# Editing a nanobody against a HicB-like antitoxin

The starting design is a 124-residue nanobody that has no settled position on its target in the models. That target is a bacterial protein with a HicB-like antitoxin domain, and the sequence used may be only part of it.

Target sequence: MADYKYQMIITWSDEDQAFLVDVPDLPGCKADGKTVVDAVKNANIVIDEWIEYAKEDGIAIPKPTKKLYV

Starting nanobody: DVQLVESGGGLVQPGGSLRLSCAASGFTFSNLIMGWFRQAPGKEREFIGAISWRRGTTYYAVSEKGRFTISRDNSKNTLYLQMNSLRPEDTAVYYCAAKDTFSYDFEPSRFDYWGQGTLVTVSS

Here is the predicted structure of the unmutated complex.
């Protein structure tokens, strides 16, 4: 499993009683977990699957976005 | 405009078989999880099983005894539930559901998209 450097946005959802993870550089790449650690573990699984799917379909794999502070 | 539309419900005799379909549209997610639930009159919504869309891996409720099989057809964007050896206790409204966040948590509250349901009646 590759060591990915994509930004992850982690948000607590009161409705779901879970942490939600969105990977903005990879459209549709989302995971959740009851703890932050579990949510990130699940996010890494779906990042790997997203990249595998992109390779199979010949879709360009986005590079991680670098956030700039002014 | 994500939509899930169930079909295939109806009246079936005990011991019979029935295949439910769920047509999915508006999904472009590679990591979608889809599942089947049912709700008998006066009961809570019950998890039957789920499938990870990309990999096709199935997950069944612990109480499931192997009478039901979940599958999907990627070319038709359709989820299936094959039900065999049906009993009157299987009478319920059957729901297709989906979530676009990956986890092994299959509580109904974790699914964001729901079909309208299709009624299955198992009766002589």
């Amino acid at each position: 499993m590759a060591d990915y450097k994509y930004q992850m946005i982690i948000t607590w959802s009161d409705e779901d009683q879970a942490f939600l993870v969105d990977v903005p550089d990879l459209p549709g790449c989302k995971a959740d977990g009851k703890t932050v650690v579990d949510a990130v573990k699940n996010a890494n699984i779906v990042i790997d699957e997203w990249i595998e799917y992109a390779k199979e379909d010949g879709i360009a794999i986005p590079k991680p976005t670098k956030k700039l502070y002014v | 405009d994500v939509q899930l539309v169930e079909s295939g419900g109806g009246l079936v005799q005990p011991g019979g078989s029935l295949r439910l379909s769920c047509a999915a549209s508006g999904f472009t997610f590679s990591n979608l999880i889809m599942g089947w639930f049912r709700q008998a009159p006066g009961k809570e919504r019950e998890f039957i099983g789920a499938i990870s869309w990309r990999r096709g891996t199935t997950y069944y409720a612990v109480s499931e005894k192997g009478r039901f099989t979940i599958s999907r057809d990627n070319s038709k964007n359709t989820l299936y539930l094959q039900m065999n050896s049906l009993r009157p206790e299987d009478t319920a409204v059957y729901y297709c559901a989906a979530k676009d966040t990956f986890s092994y948590d299959f509580e109904p509250s974790r699914f964001d998209y729901w079909g309208q349901g299709t009624l299955v009646t198992v009766s002589s």

All structures and outcomes here are computed, so a verdict on binding reflects the predicted interface, with no experiment behind it. Residues are numbered sequentially along each chain, not by an antibody scheme. Each round edits the best design so far, the incumbent, and is judged against it.

## Round 1: Lys99→Trp/Ser109→Lys

The verdict on Lys99→Trp/Ser109→Lys is reduced predicted binding. The binder's CDR3 trades a flexible cation for a bulky ring at one position and gains a positive charge at another. Neither version docks reliably, so contacts cannot explain the loss, and neither edit can be singled out.

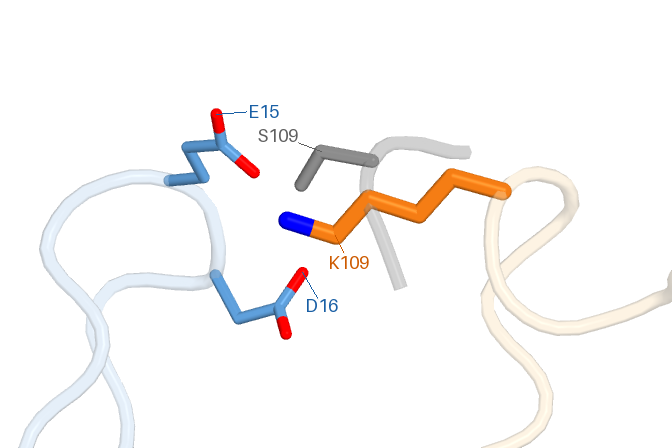
Binder Ser109→Lys near target Glu15 and Asp16, with the old side chain gray, the new one orange and target residues blue. Throughout, dashed lines are the polar contacts of just the one model drawn; the discussion ignores those that don't recur across predictions.

## Round 2: Asn31→Asp/Ser103→Ala

With Asn31→Asp/Ser103→Ala installed, the nanobody is predicted to be an inferior binder. CDR1 gains a negative charge and CDR3 loses a hydroxyl. Another carboxylate may be unwelcome against this acidic target, but that is conjecture with two edits and no dependable pose.

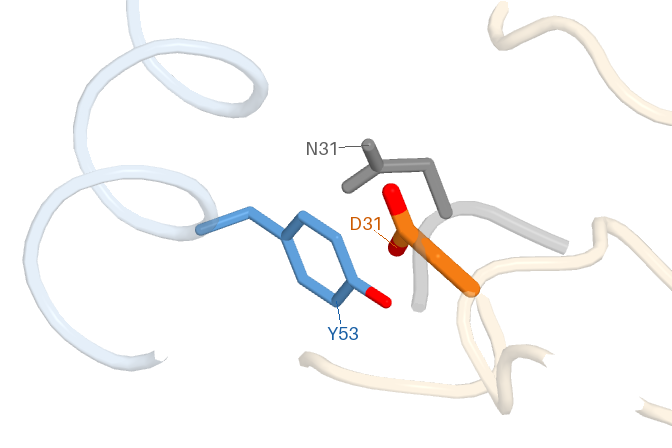
Binder Asn31→Asp, shown with target Tyr53.

## Round 3: Phe102→Asn

If Phe102→Asn is tested, it is expected to fall behind the incumbent. A large hydrophobic ring in CDR3 becomes a small polar amide. The loop may need that nonpolar surface, though the docking is too uncertain to assign it a partner.

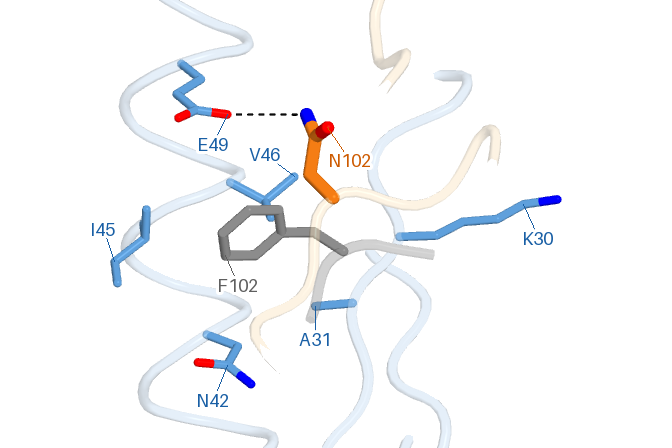
Binder Phe102→Asn among target Lys30, Ala31, Asn42, Ile45, Val46 and Glu49.

## Round 4: Lys99→Gly

The computed verdict on Lys99→Gly is weaker binding. Glycine removes the side chain at the base of CDR3 and frees the backbone, which could make the loop harder to order. There are no trustworthy contacts to check that idea against.

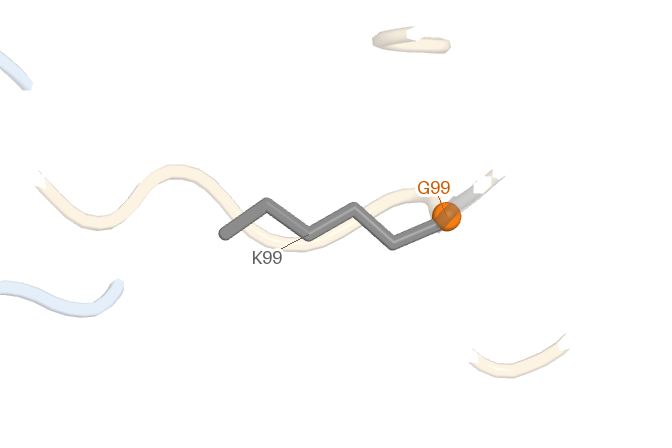
Lys99→Gly in the binder's CDR3.

## Round 5: Ser109→Arg

With Ser109→Arg in place, the nanobody is modelled as an equivalent binder. The serine version has no defined pose, whereas the long arginine reaches from CDR3 to rest against target Gln17. That contact brings no clear advantage, and the edit is not kept.

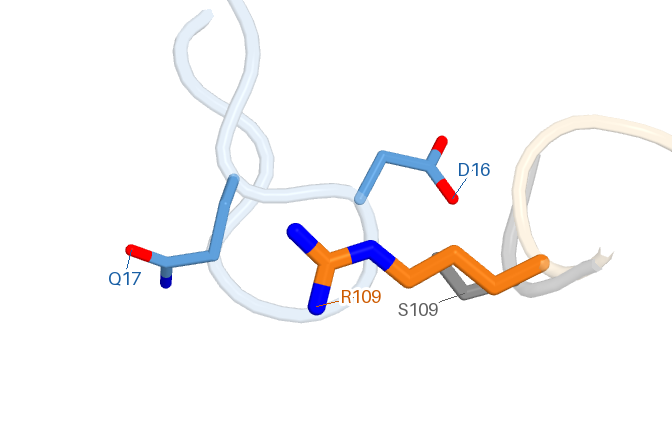
Binder Ser109→Arg beside target Asp16 and Gln17.

## Round 6: Phe102→Tyr

Put to the test, Phe102→Tyr is predicted to trail the incumbent. The ring stays and only gains a hydroxyl, and the binder's placement remains unresolved. Since asparagine also loses here, the position seems to prefer a wholly nonpolar side chain.

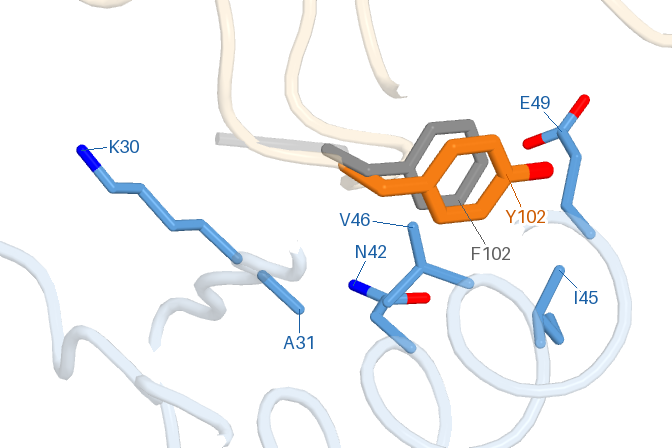
Binder Phe102→Tyr among target Lys30, Ala31, Asn42, Ile45, Val46 and Glu49.

## Round 7: Phe102→Tyr/Arg110→Glu

For Phe102→Tyr/Arg110→Glu, the prediction is reduced binding. The tyrosine is already unfavorable alone, and reversing a CDR3 charge does not rescue it. With no reliable complex to inspect, the glutamate's own effect stays unclear.

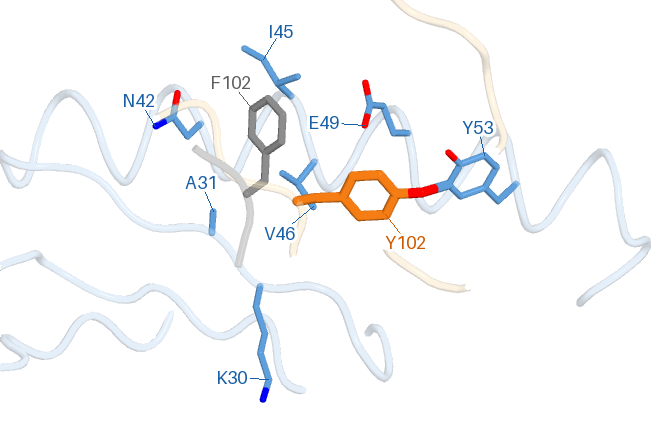
Binder Phe102→Tyr with target residues including Ile45, Val46, Glu49 and Tyr53.

## Round 8: Lys99→Asn

Carrying Lys99→Asn, the nanobody is expected to be a poorer binder. It still finds no consistent seat on the target. Asparagine and glycine both give up lysine's length and charge, which suggests that one of those properties matters, beyond any loosening of the backbone.

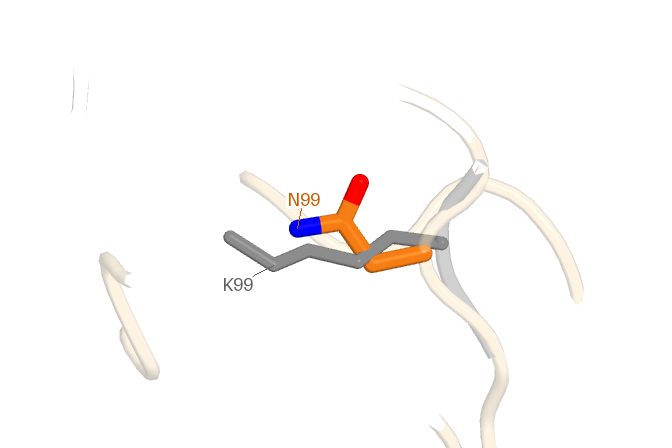
Lys99→Asn in the binder's CDR3.

## Round 9: Ser103→His/Arg110→Ile

Ser103→His/Arg110→Ile should, by the models, come out behind the incumbent. In CDR3, a small hydroxyl side chain becomes a ring and a long cation becomes a branched hydrocarbon. Either could be costly, and the uncertain docking cannot tell us which.

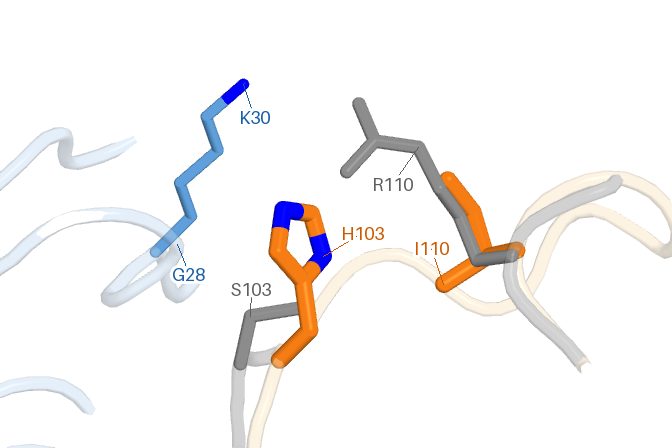
Binder Ser103→His/Arg110→Ile, shown with target Gly28 and Lys30.

## Round 10: Arg54→Lys

The verdict on Arg54→Lys is lower predicted affinity, so the starting design remains the incumbent. This CDR2 swap preserves the charge, which points to arginine's reach or its flat, hydrogen-bonding guanidinium as the useful feature. Neither pose is firm enough to confirm this.

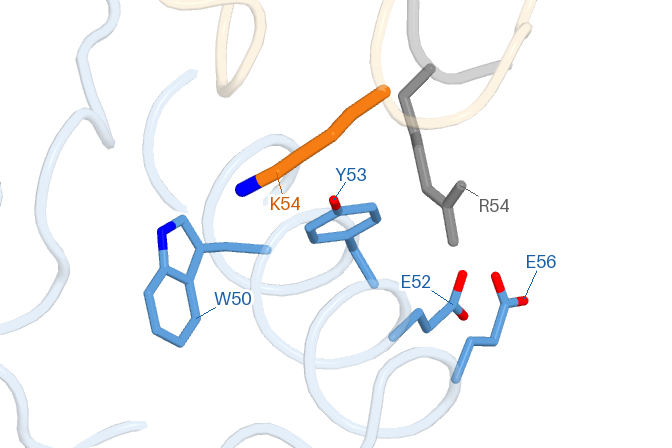
Binder Arg54→Lys near target Trp50, Glu52, Tyr53 and Glu56.

## Round 11: Asn31→Ile/Asp100→Glu

With Asn31→Ile/Asp100→Glu installed, the nanobody is predicted to be a superior binder, and it becomes the incumbent. It now adopts a defined pose, yet the edited residues do little directly. Binder Ile31 has no persistent partner, and binder Glu100 only grazes target Lys30.

Such sparse contacts do not explain the gain. The edits may favor loop shapes that let neighboring residues engage, but their separate contributions are unknown.

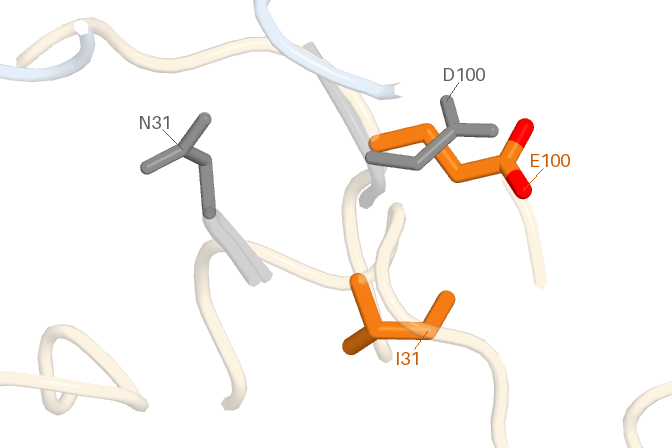
Asn31→Ile/Asp100→Glu in the binder's CDR1 and CDR3.

## Round 12: Asp105→Trp/Arg110→Ser

If Asp105→Trp/Arg110→Ser is tested, it is expected to land far behind the incumbent. Before the edits, binder Asp105 just brushes target Lys34, while binder Arg110 forms a salt bridge with Asp32 on a target strand. Afterward, the defined pose is gone. Serine has neither the length nor the charge to keep that bridge, a plausible cause, although the bulky tryptophan may also disturb CDR3.

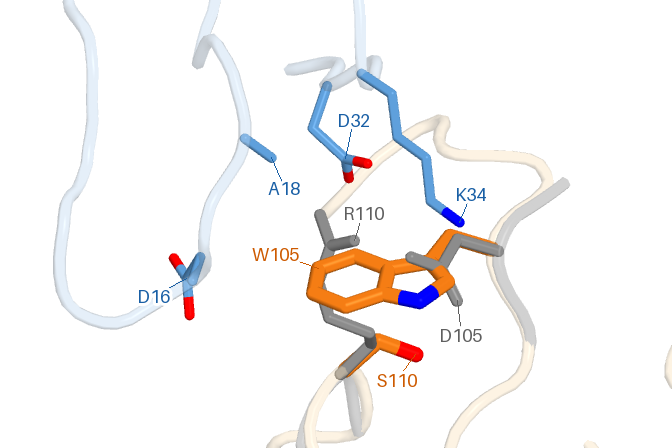
Binder Asp105→Trp/Arg110→Ser with target Asp16, Ala18, Asp32 and Lys34.

## Round 13: Arg55→Met

The modelled verdict on Arg55→Met is reduced binding. In CDR2, Arg55 lies against Glu49 of the target helix and pairs its charge with Glu52 a turn along. Methionine keeps the packing but cannot make the salt bridge. A new hydrogen bond from binder Ser52 to target Glu49 apparently fails to compensate, suggesting that this acidic patch wants a cation as well as a long side chain.

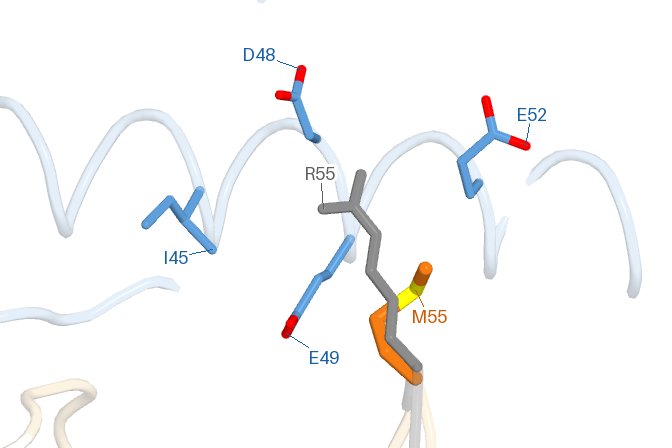
Binder Arg55→Met beside target Ile45, Asp48, Glu49 and Glu52.

## Round 14: Ser103→Leu/Arg110→His

With Ser103→Leu/Arg110→His, the nanobody is predicted to be a far inferior binder. Both original residues converge on target Asp32: Ser103 nestles against it and makes a hydrogen bond, while Arg110 supplies the salt bridge. Leucine's side chain cannot hydrogen-bond, histidine is shorter than arginine and mostly neutral, and the variant no longer docks convincingly. Target Asp32 looks like an anchor, though the damage cannot be divided between the edits.

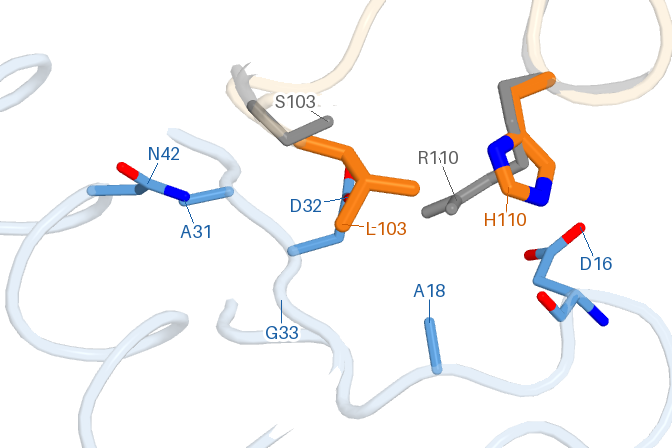
Binder Ser103→Leu/Arg110→His with target residues including Asp16, Ala18, Asp32 and Asn42.

## Round 15: Ser52→Arg/Thr101→Lys

In a test, Ser52→Arg/Thr101→Lys is expected to come out ahead of the incumbent, and both edits are carried forward. Binder Ser52 hardly reaches target Glu49, whereas arginine spans the gap and forms a salt bridge.

In CDR3, Thr101 sits against target Lys30, Ala31 and Asp32 and hydrogen-bonds to the last of these. Lysine gives up that bond but keeps the packing and extends it to target Leu20. Longer, positive side chains plausibly suit this acidic surface, though neither edit is tried alone.

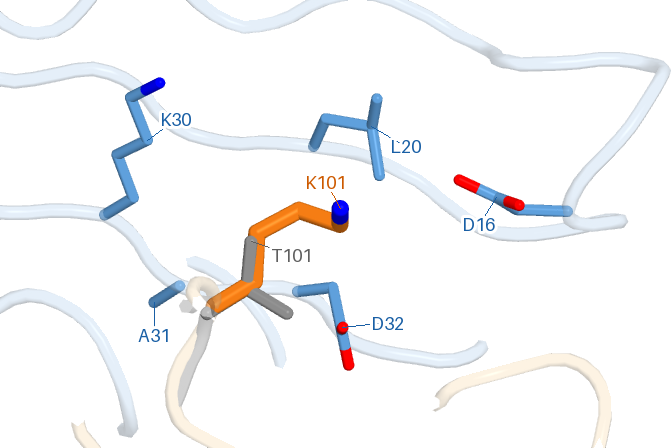
Binder Thr101→Lys with target Asp16, Leu20, Lys30, Ala31 and Asp32.

## Round 16: Ser30→Phe

The verdict on Ser30→Phe is improved predicted binding, making this the new incumbent. The CDR1 serine has no lasting contact with the target, but phenylalanine settles against Trp50, Tyr53 and Ala54 on its helix. The gain probably comes from covering an aromatic, largely nonpolar patch that serine is too small and polar to use.

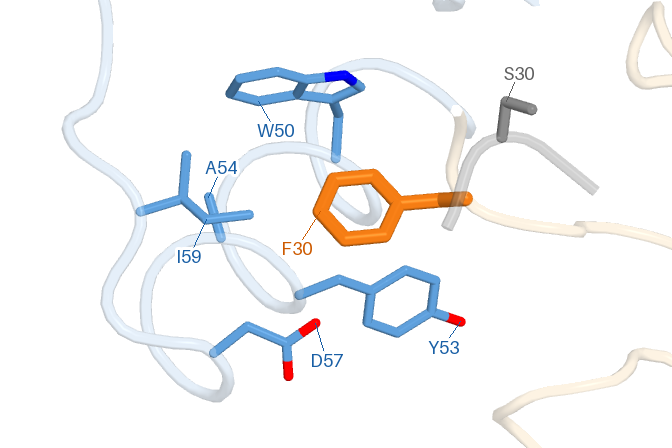
Binder Ser30→Phe with target Trp50, Tyr53, Ala54, Asp57 and Ile59.

## Round 17: Phe29→Tyr

With Phe29→Tyr added, the nanobody is modelled as a better binder, and the edit is kept. Binder Phe29 does not consistently touch the target, while tyrosine lies against Pro27 and Gly28 in a target loop. Proline and glycine offer good surfaces for a ring. No hydrogen bond to the target is evident, so the hydroxyl may help by extending or repositioning the side chain.

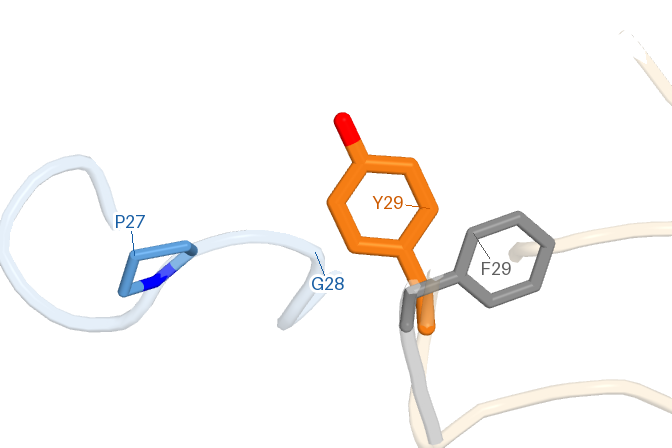
Binder Phe29→Tyr beside target Pro27 and Gly28.

## Round 18: Arg55→Ile

If Arg55→Ile is tested, it is predicted to fall far behind the incumbent. By now binder Arg55 forms salt bridges with target Glu49 and Glu52, lies along Glu49 and Tyr53, and hydrogen-bonds to Tyr53. Short, branched isoleucine maintains none of this.

The loss is larger than with methionine, perhaps because methionine retains some packing. The backgrounds differ, however, and the arginine has more interactions to lose here.

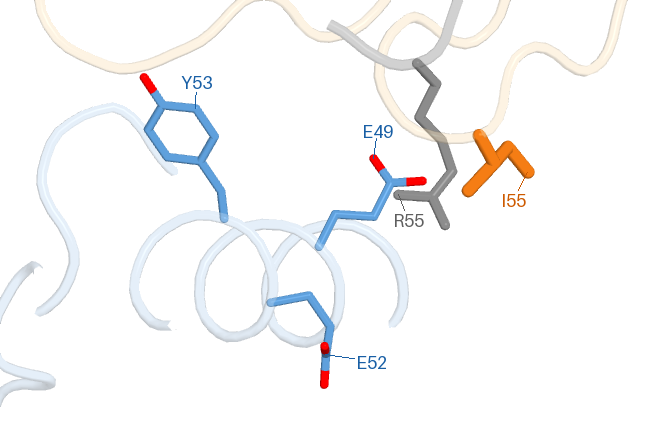
Binder Arg55→Ile near target Glu49, Glu52 and Tyr53.

## The resulting design

The best design is the incumbent from round 17, which carries Phe29→Tyr/Ser30→Phe/Asn31→Ile/Ser52→Arg/Asp100→Glu/Thr101→Lys. It is predicted to bind far better than the start, with a confidently modelled interface.

Final sequence: DVQLVESGGGLVQPGGSLRLSCAASGFTYFILIMGWFRQAPGKEREFIGAIRWRRGTTYYAVSEKGRFTISRDNSKNTLYLQMNSLRPEDTAVYYCAAKEKFSYDFEPSRFDYWGQGTLVTVSS

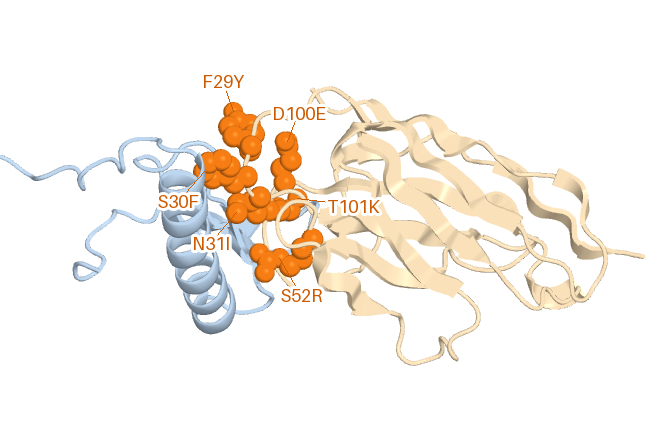
The whole final complex, with the target pale blue, the binder pale orange and side chains that differ from the start as orange spheres.

## What this target wants from a binder

Along the acidic face of the target helix, the predictions favor arginines in CDR2. Binder Arg52 pairs with target Glu49, Arg55 with Glu49 and Glu52, and Arg54 with Glu56 and Asp57 while leaning on Tyr53. In CDR1 they favor aromatic and nonpolar side chains: binder Tyr29 on the target's Pro27 and Gly28, and Phe30 on its Trp50, Tyr53 and Ala54. Binder Ile31 also meets target Val46 in the final model.

In CDR3, binder Phe102 makes backbone-to-backbone hydrogen bonds with target Lys30 and Asp32 and fits against Ala31, Asn42, Ile45 and Val46. That mostly nonpolar setting may explain why phenylalanine outperforms both asparagine and tyrosine. Around it, the models favor a small hydrogen-bonding residue at binder position 103 and arginine at 110, both holding target Asp32. A long cation suits position 101, whose lysine bridges to target Asp16 in the final complex.

The predictions argue against hydrophobic replacements for binder Arg55, lysine in place of Arg54, polar groups at 102, and edits that strip target Asp32 of its partners. They also favor keeping binder Lys99, although no contact explains why. Binder Asp105 and Asp112 remain near like charges, target Asp32 and Asp16 respectively, so further negative charge there is unlikely to help. Overall, the favored binder covers the target's nonpolar patches with rings and meets the surrounding carboxylates with long, positive side chains.